Biochemist: The target is the antirestriction protein ArdR from Pasteurellaceae.

Target sequence: MHKESYIRKAKAWLDNNPELKGAGFVKFFNGKIYGWSRELNPAIVWKDKPGTIALGSDLSIFIAKGGNYFYGAEYWEEIDWDDIEQL

Starting minibinder sequence: MTINDLDKAKNVSGKEIFRLLYEQAEEILPIIETIDEDGNVKHAITFTYEGEKQAIIVAYKASDPEGTASYRKMKIKDDNVEVLLKLMEEFQ

The two are predicted to dock like this:
């Protein structure tokens, strides 16, 4: 999925959910929005599956890494938009 | 344990609740989560279970996700974010 598609989907979703506009992260899994978080806290990353993409309001982008599908992820890693286009 | 058992269960952790949802529920969306300065996490989650749309609000300390969580499960008609945020605000 390209950078512009993530931004467009997140913007459209936030326009329909204006209470969440502002600082925060829209989360994607398999190219679909599945949630929103105020912050990416490492103590609760286990709730997210490896491969989850989190897009910040400042357009920073993170991927959940480590662990497995059943146990959840172990950490968030900031990535470059060029890297995400290769996914 | 089943998702229906949560109504009467005691000492269920945030991790256990998420495991039950991922194992037994369908259409788990949206997940809204916040954490405050003291490490208190709240989740608002909608899902379908046995053909009924439901929501659950879950709260626990981020440092103790295996400790006992506070939660409230309810049937819902409307699963938009505004409804979930209102339920989270009313949850203590």
């Amino acid at each position: 999925m390209h950078k512009e598609s993530y931004i467009r989907k997140a913007k459209a979703w936030l326009d329909n959910n204006p209470e969440l506009k502002g600082a925060g992260f829209v989360k994607f899994f398999n190219g679909k929005i599945y949630g929103w978080s105020r912050e990416l806290n490492p103590a609760i990353v286990w709730k997210d599956k490896p491969g989850t993409i989190a897009l910040g309001s400042d357009l920073s982008i993170f991927i959940a890494k480590g662990g497995n599908y059943f146990y959840g992820a172990e950490y968030w890693e900031e990535i470059d938009w060029d890297d995400i286009e290769q996914l | 344990m089943t998702i229906n058992d949560l109504d009467k269960a005691k000492n269920v952790s945030g991790k256990e609740i998420f495991r039950l949802l991922y194992e037994q529920a369908e259409e788990i969306l949206p997940i809204i989560e916040t954490i405050d300065e003291d490490g208190n996490v709240k989740h608002a989650i909608t899902f379908t279970y046995e053909g009924e749309k439901q929501a659950i609000i879950v709260a626990y300390k981020a440092s103790d996700p295996e400790g006992t969580a506070s939660y409230r499960k309810m049937k819902i008609k409307d699963d938009n974010v505004e409804v979930l945020l209102k339920l989270m605000e009313e949850f203590q």

Structural biologist: All structures and outcomes here are computed, so any change in binding is a prediction rather than a measurement.

Biochemist: The first design changes the binder's Y to H at position 22, I to Y at 32, V to R at 41 and E to M at 82. What happens?

Structural biologist: The set is expected to reduce affinity. Originally, binder Y22 hydrogen-bonds to the backbone of target K47, while I32 and V41 pack against target W36 and I44. The variant has no reliable pose, so no single culprit emerges.

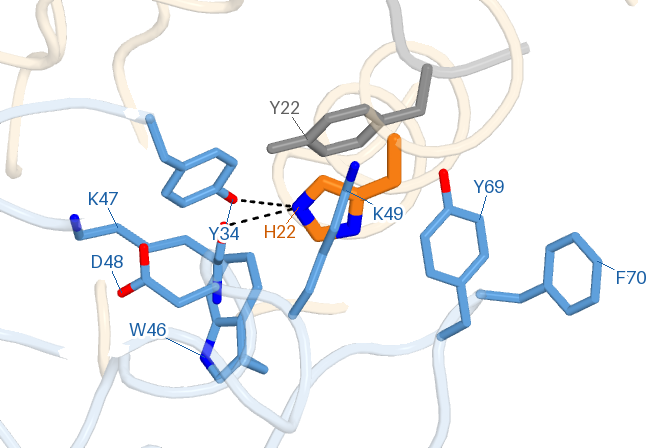
Y to H at position 22 near target W46, K47 and K49, with the old side chain gray, the new one orange and target residues blue. Here and below, any dashes link polar atoms that lie close in one sampled model; only those that persist from model to model count as bonds in the text.

Biochemist: What about Y to F at position 22, E to R at 33, E to K at 82 and L to A at 85?

Structural biologist: That is predicted to be harmful, and the binder's placement becomes uncertain. Binder E33, on the first strand, forms salt bridges with target K27 and K47. Arginine might repel those lysines, though the other substitutions could also contribute.

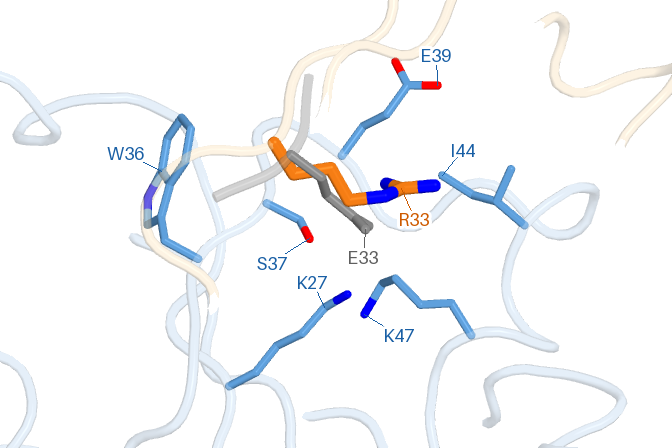
E to R at position 33, overlaid on the earlier pose, with target K27, S37 and K47.

Biochemist: And P to I at position 30, in that same strand?

Structural biologist: This one is expected to enhance affinity. The proline only grazes target Y34, whereas isoleucine packs against target W13. A branched hydrophobic residue probably suits both the aromatic surface and the strand better. This becomes the parent sequence.

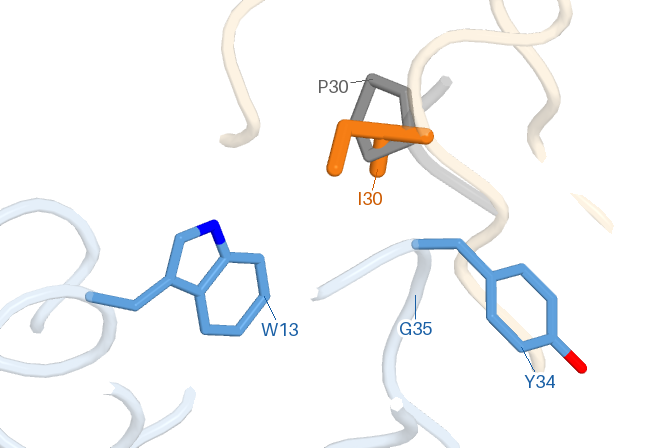
P to I at position 30, with target W13, Y34 and G35.

Biochemist: How does I to E at position 35 fare?

Structural biologist: It is predicted to be very harmful. Binder I35 rests against target E39 and N41, and with glutamate no dependable complex emerges. Placing an acid near E39 may be the difficulty in this background.

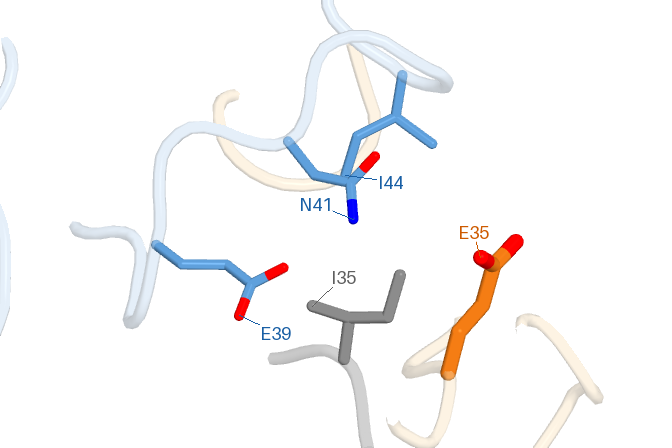
I to E at position 35, overlaid on the earlier pose, with target E39, N41 and I44.

Biochemist: Take F to Y at position 18, Y to M at 22, L to A at 29 and E to M at 33.

Structural biologist: Together they are expected to reduce affinity sharply. In the parent sequence, F18 packs on target W46 and K47. Methionines could reproduce neither the side-chain hydrogen bond of Y22 nor the salt bridges of E33, but the pose is too uncertain to confirm that explanation.

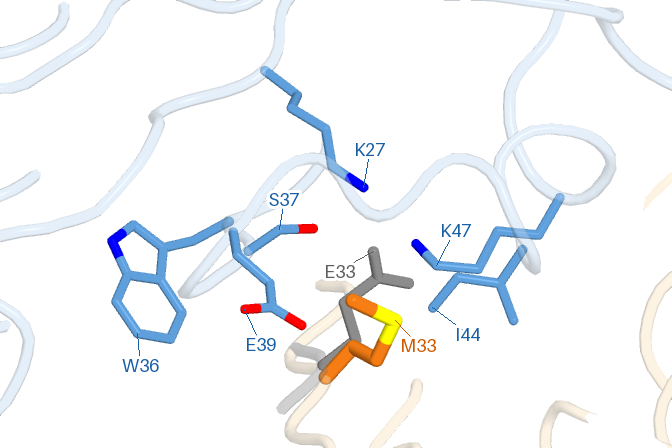
E to M at position 33, with target K27, S37 and K47.

Biochemist: What comes of K to F at position 15, I to F at 32, I to T at 35 and Y to I at 60?

Structural biologist: The combination is predicted to be highly harmful. Binder K15 and Y60 both lie against target W46, and I32 against target W36. Reshaping the packing at two tryptophans may be too disruptive, although no trustworthy pose shows the new contacts.

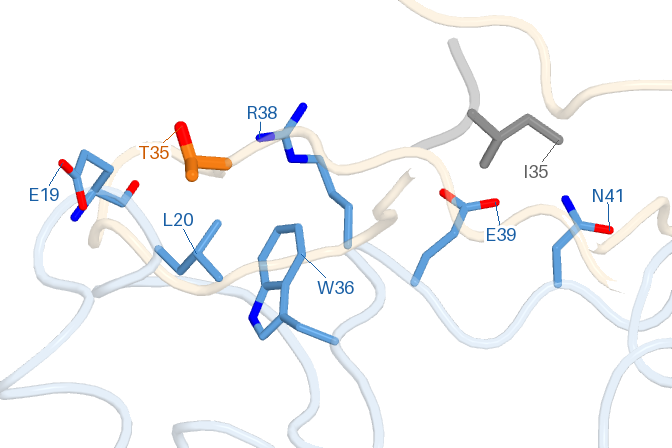
I to T at position 35, overlaid on the earlier pose, with target R38, E39 and N41.

Biochemist: Consider I to L at position 35 with E to N at 82.

Structural biologist: This pair is expected to reduce affinity greatly, leaving the docking unresolved. The parent's contacts offer little explanation: leucine resembles the isoleucine that touches target E39 and N41, and asparagine removes a negative charge near target E19.

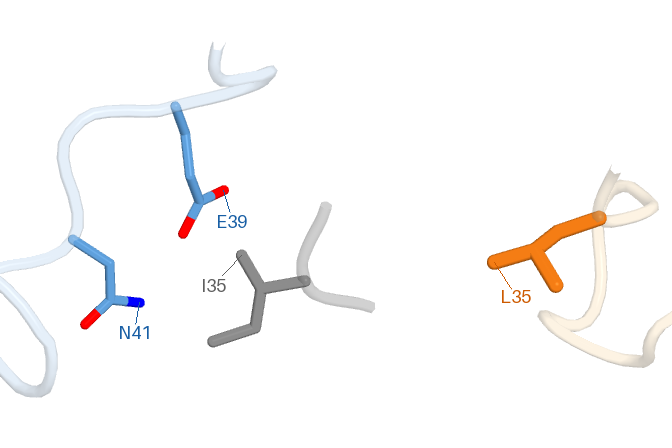
I to L at position 35, overlaid on the earlier pose, with target E39 and N41.

Biochemist: What does I to V at both positions 30 and 32 do?

Structural biologist: Shortening both is predicted to be harmful. Binder V32 still packs on target W36, but V30 only brushes target W13 and Y34, where isoleucine packs against W13. The lost reach at 30 is a plausible cause, though the two substitutions are not separated.

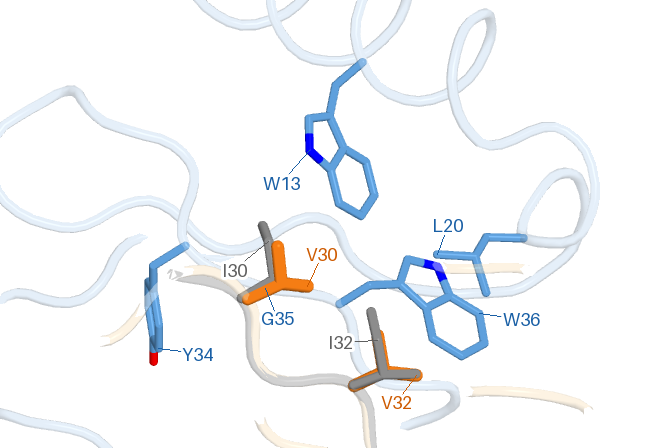
I to V at positions 30 and 32, with target W13, Y34 and W36.

Biochemist: And Y to F at position 22 alone, in the second helix?

Structural biologist: It is expected to reduce affinity severely. The tyrosine hydrogen-bonds to the backbone of target K47 and packs against target K49; with phenylalanine, the binder cannot be placed reliably. Only the hydroxyl differs, which suggests that this hydrogen bond is an anchor.

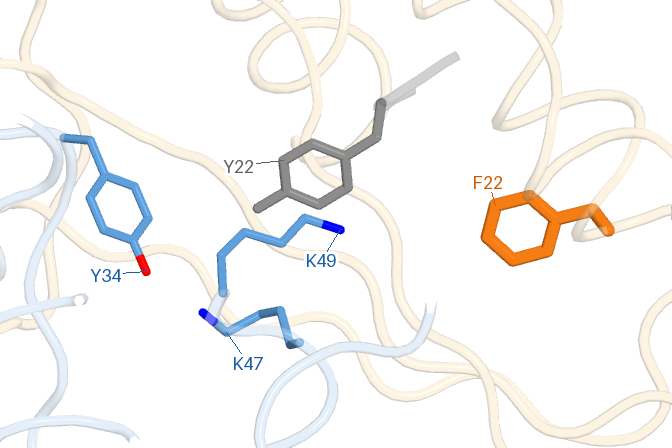
Y to F at position 22, overlaid on the earlier pose, with target Y34, K47 and K49.

Biochemist: What about I to E at position 35 together with T to V at 68?

Structural biologist: The pair is predicted to be helpful and becomes the parent sequence. Binder E35 trades isoleucine's packing for a hydrogen bond to target N41, while binder E33 loses its bond to target S37. Loop position 68 has no lasting target contact with either residue. Since E35 alone fares so poorly, V68 seems to matter indirectly, in a way the contacts do not explain.

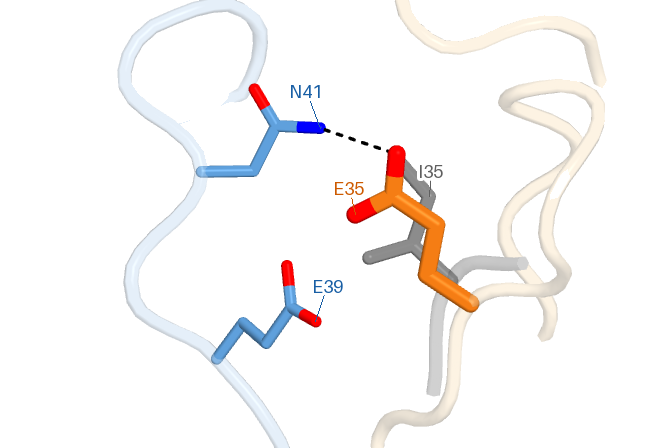
I to E at position 35, with target E39 and N41.

Biochemist: Next is F to L at position 18, E to Q at 27, I to M at 31 and L to F at 85.

Structural biologist: These are expected to reduce affinity. Binder M31 keeps the backbone bonds to target Y34 and W36 and adds packing on K47, and binder E33 regains its bond to S37. However, L18 loses target K47 and F85 loses target E19, so poorer helix packing may outweigh those gains.

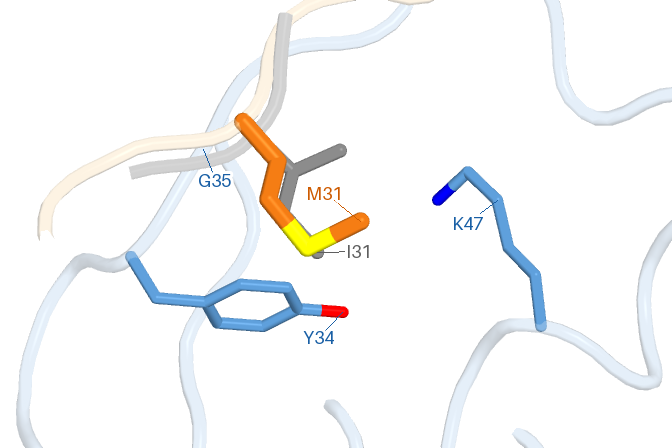
I to M at position 31, with target Y34, G35 and K47.

Biochemist: How about K to V at position 15?

Structural biologist: That is predicted to be harmless, with essentially no change, and the parent sequence stays. Both residues pack on target W46, which suggests that the contact uses lysine's hydrocarbon portion rather than its charge.

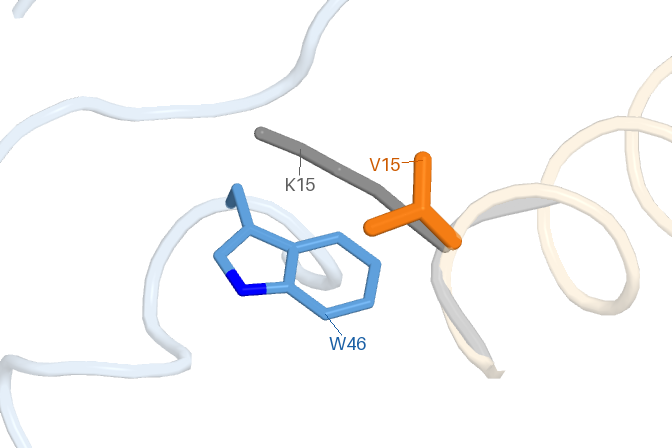
K to V at position 15, with target W46.

Biochemist: And A to L at position 55, K to V at 77, D to N at 78 and N to K at 80?

Structural biologist: This group is expected to enhance affinity, and all four enter the parent sequence. Position 55 sits in the third strand and the others in a loop. None touches the target consistently before or after, so any benefit is presumably indirect, perhaps through the binder's fold.

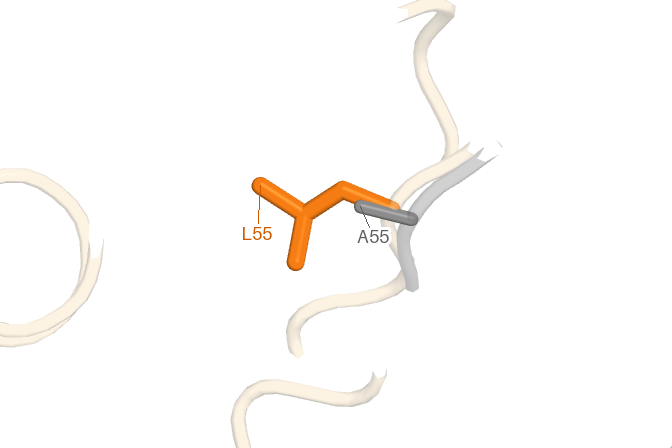
A to L at position 55, with no target residue near enough to draw.

Biochemist: What follows from E to Y at position 35?

Structural biologist: Tyrosine there is predicted to be very harmful. The glutamate hydrogen-bonds to target N41, and its replacement yields no convincing pose. A bulky ring may fit poorly against this target loop.

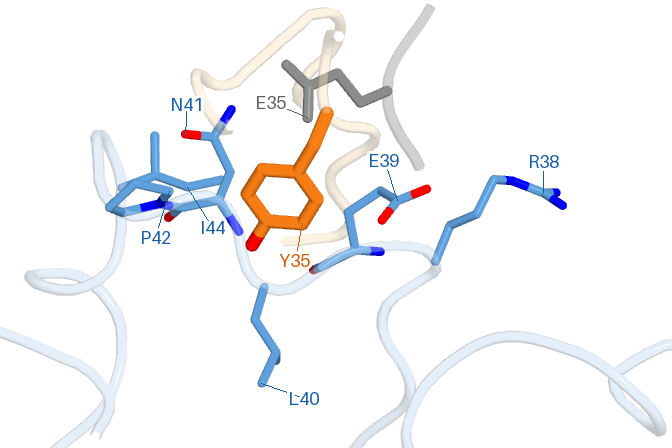
E to Y at position 35, overlaid on the earlier pose, with target E39, N41 and I44.

Biochemist: Take E to R at position 23, I to F at 30, E to I at 33 and E to M at 35.

Structural biologist: They are expected to reduce affinity markedly. In the parent sequence, I30 now packs on target Y34, E33 bonds to target S37 and K47, and E35 to target N41. Removing both carboxylates would forfeit those polar links, but the variant's arrangement is too uncertain to assign blame.

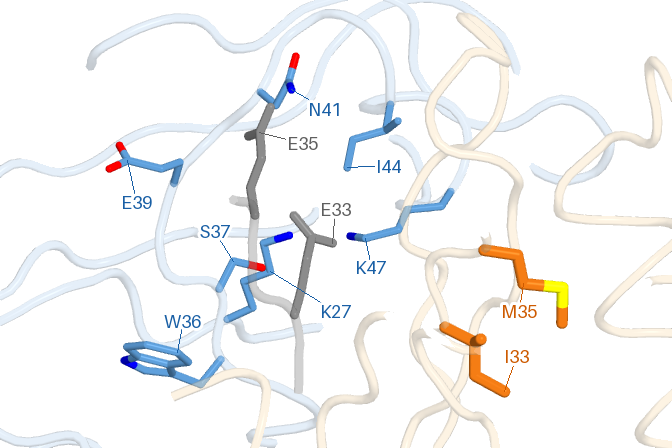
E to I at position 33 and E to M at 35, overlaid on the earlier pose, with target S37, N41 and K47.

Biochemist: What of K to M at position 15 with V to N at 81?

Structural biologist: The two are predicted to be harmful. Binder M15 still packs on target W46. In the third helix, N81 gains a hydrogen bond to target N17 but loses valine's packing on W13 and L20, probably a poor trade on a hydrophobic patch. The salt bridge between binder E27 and target K32 also disappears.

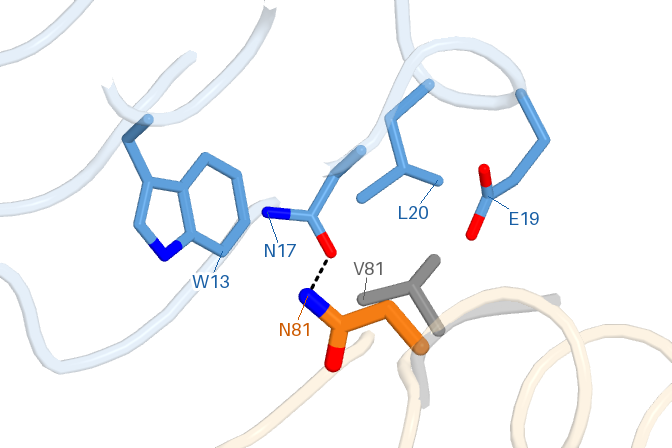
V to N at position 81, with target W13, N17 and L20.

Biochemist: How do R to E at position 19, I to S at 30, V to I at 58 and A to E at 62 fare?

Structural biologist: Collectively they are expected to reduce affinity substantially. Binder E62 gains a hydrogen bond to target N41, but S30 barely reaches target Y34, and binder E35 ends up near the like charge of target E39. Lost packing and repulsion could both contribute; positions 19 and 58 make no persistent contact.

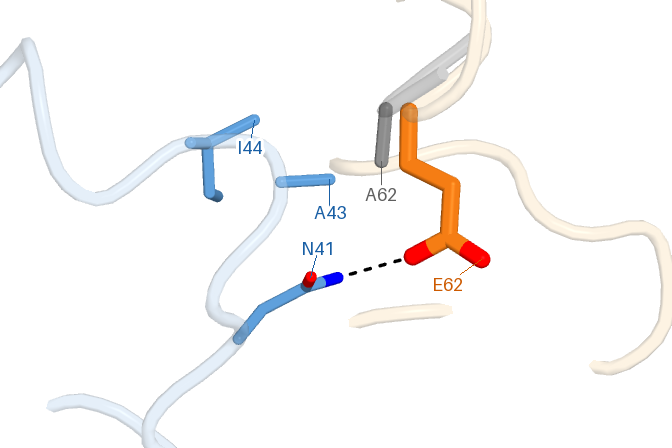
A to E at position 62, with target N41, A43 and I44.

Biochemist: And R to E at position 19, E to N at 23, E to K at 27 and E to K at 33?

Structural biologist: This design is predicted to be strongly harmful, with no well-defined pose. Binder E27 and E33 pair with target K32 and K47 respectively, so lysines would plausibly turn both attractions into repulsions.

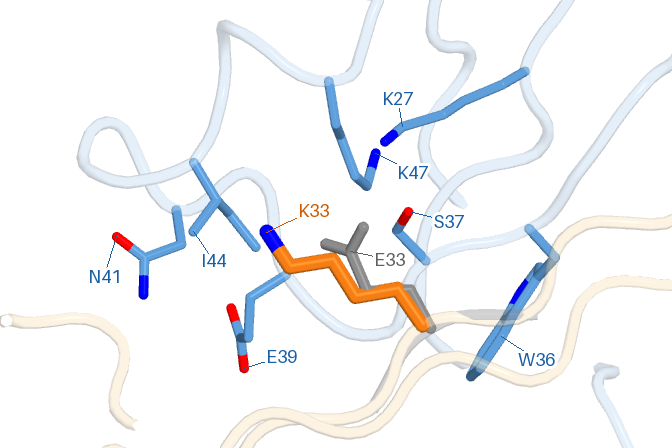
E to K at position 33, overlaid on the earlier pose, with target K27, S37 and K47.

Biochemist: What about L to M at position 29, I to F at 30, I to V at 31 and E to Y at 33?

Structural biologist: The set is expected to reduce affinity considerably. The backbone pairing survives, and binder F30 spreads over target W13, Y34 and G35. Yet Y33 lacks the K47 salt bridge and S37 hydrogen bond, and binder V41 loses target I44. Extra aromatic packing apparently cannot compensate.

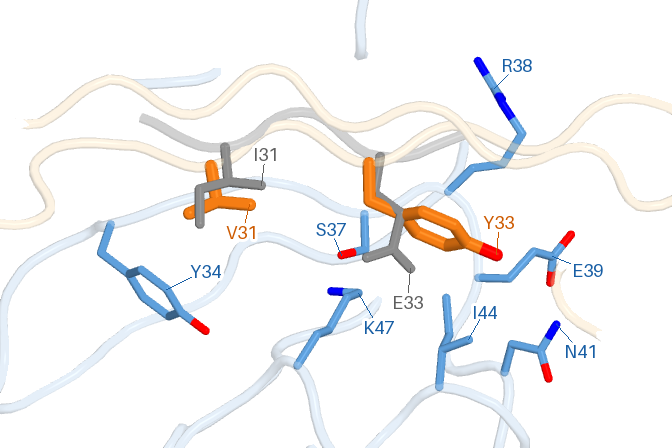
E to Y at position 33 and I to V at 31, with target Y34, S37 and K47.

Biochemist: Which design is best overall?

Structural biologist: The one carrying I30, E35, L55, V68, V77, N78 and K80. It has a confidently modelled interface and is predicted to bind far better than the start.

Its sequence: MTINDLDKAKNVSGKEIFRLLYEQAEEILIIIETEDEDGNVKHAITFTYEGEKQLIIVAYKASDPEGVASYRKMKIVNDKVEVLLKLMEEFQ

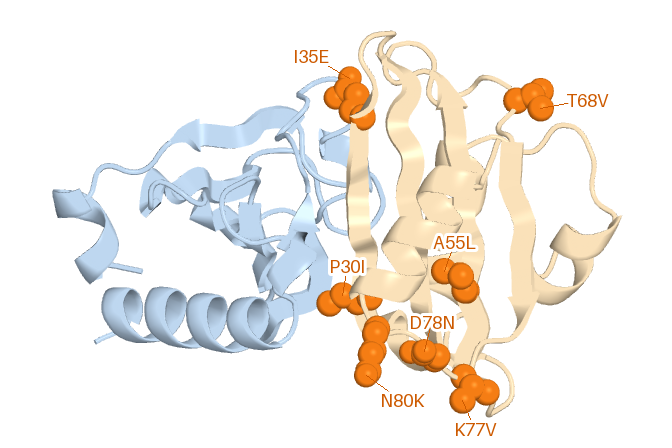
The final complex, with the target pale blue, the binder pale orange and side chains differing from the start as orange spheres.

Biochemist: So what does this target want from a binder?

Structural biologist: The predictions favor a strand whose residues 31 and 33 pair with the backbone of target Y34, W36 and R38, with isoleucines at 30 and 32 covering aromatic side chains. They favor glutamates at binder positions 27 and 33 facing target lysines, and at 35 facing N41, though E35 is favored only alongside V68. Binder Y22 supplies a hydroxyl to the target K47 backbone. Binder F18, Y60, P65 and the hydrocarbon part of residue 15 surround target W46, while hydrophobic V81 and L85 cover target L20.

They disfavor removing the hydroxyl at 22 or putting tyrosine at 35. Less certainly, because these substitutions come in groups, they argue against replacing E33, shrinking I30 or making position 81 polar.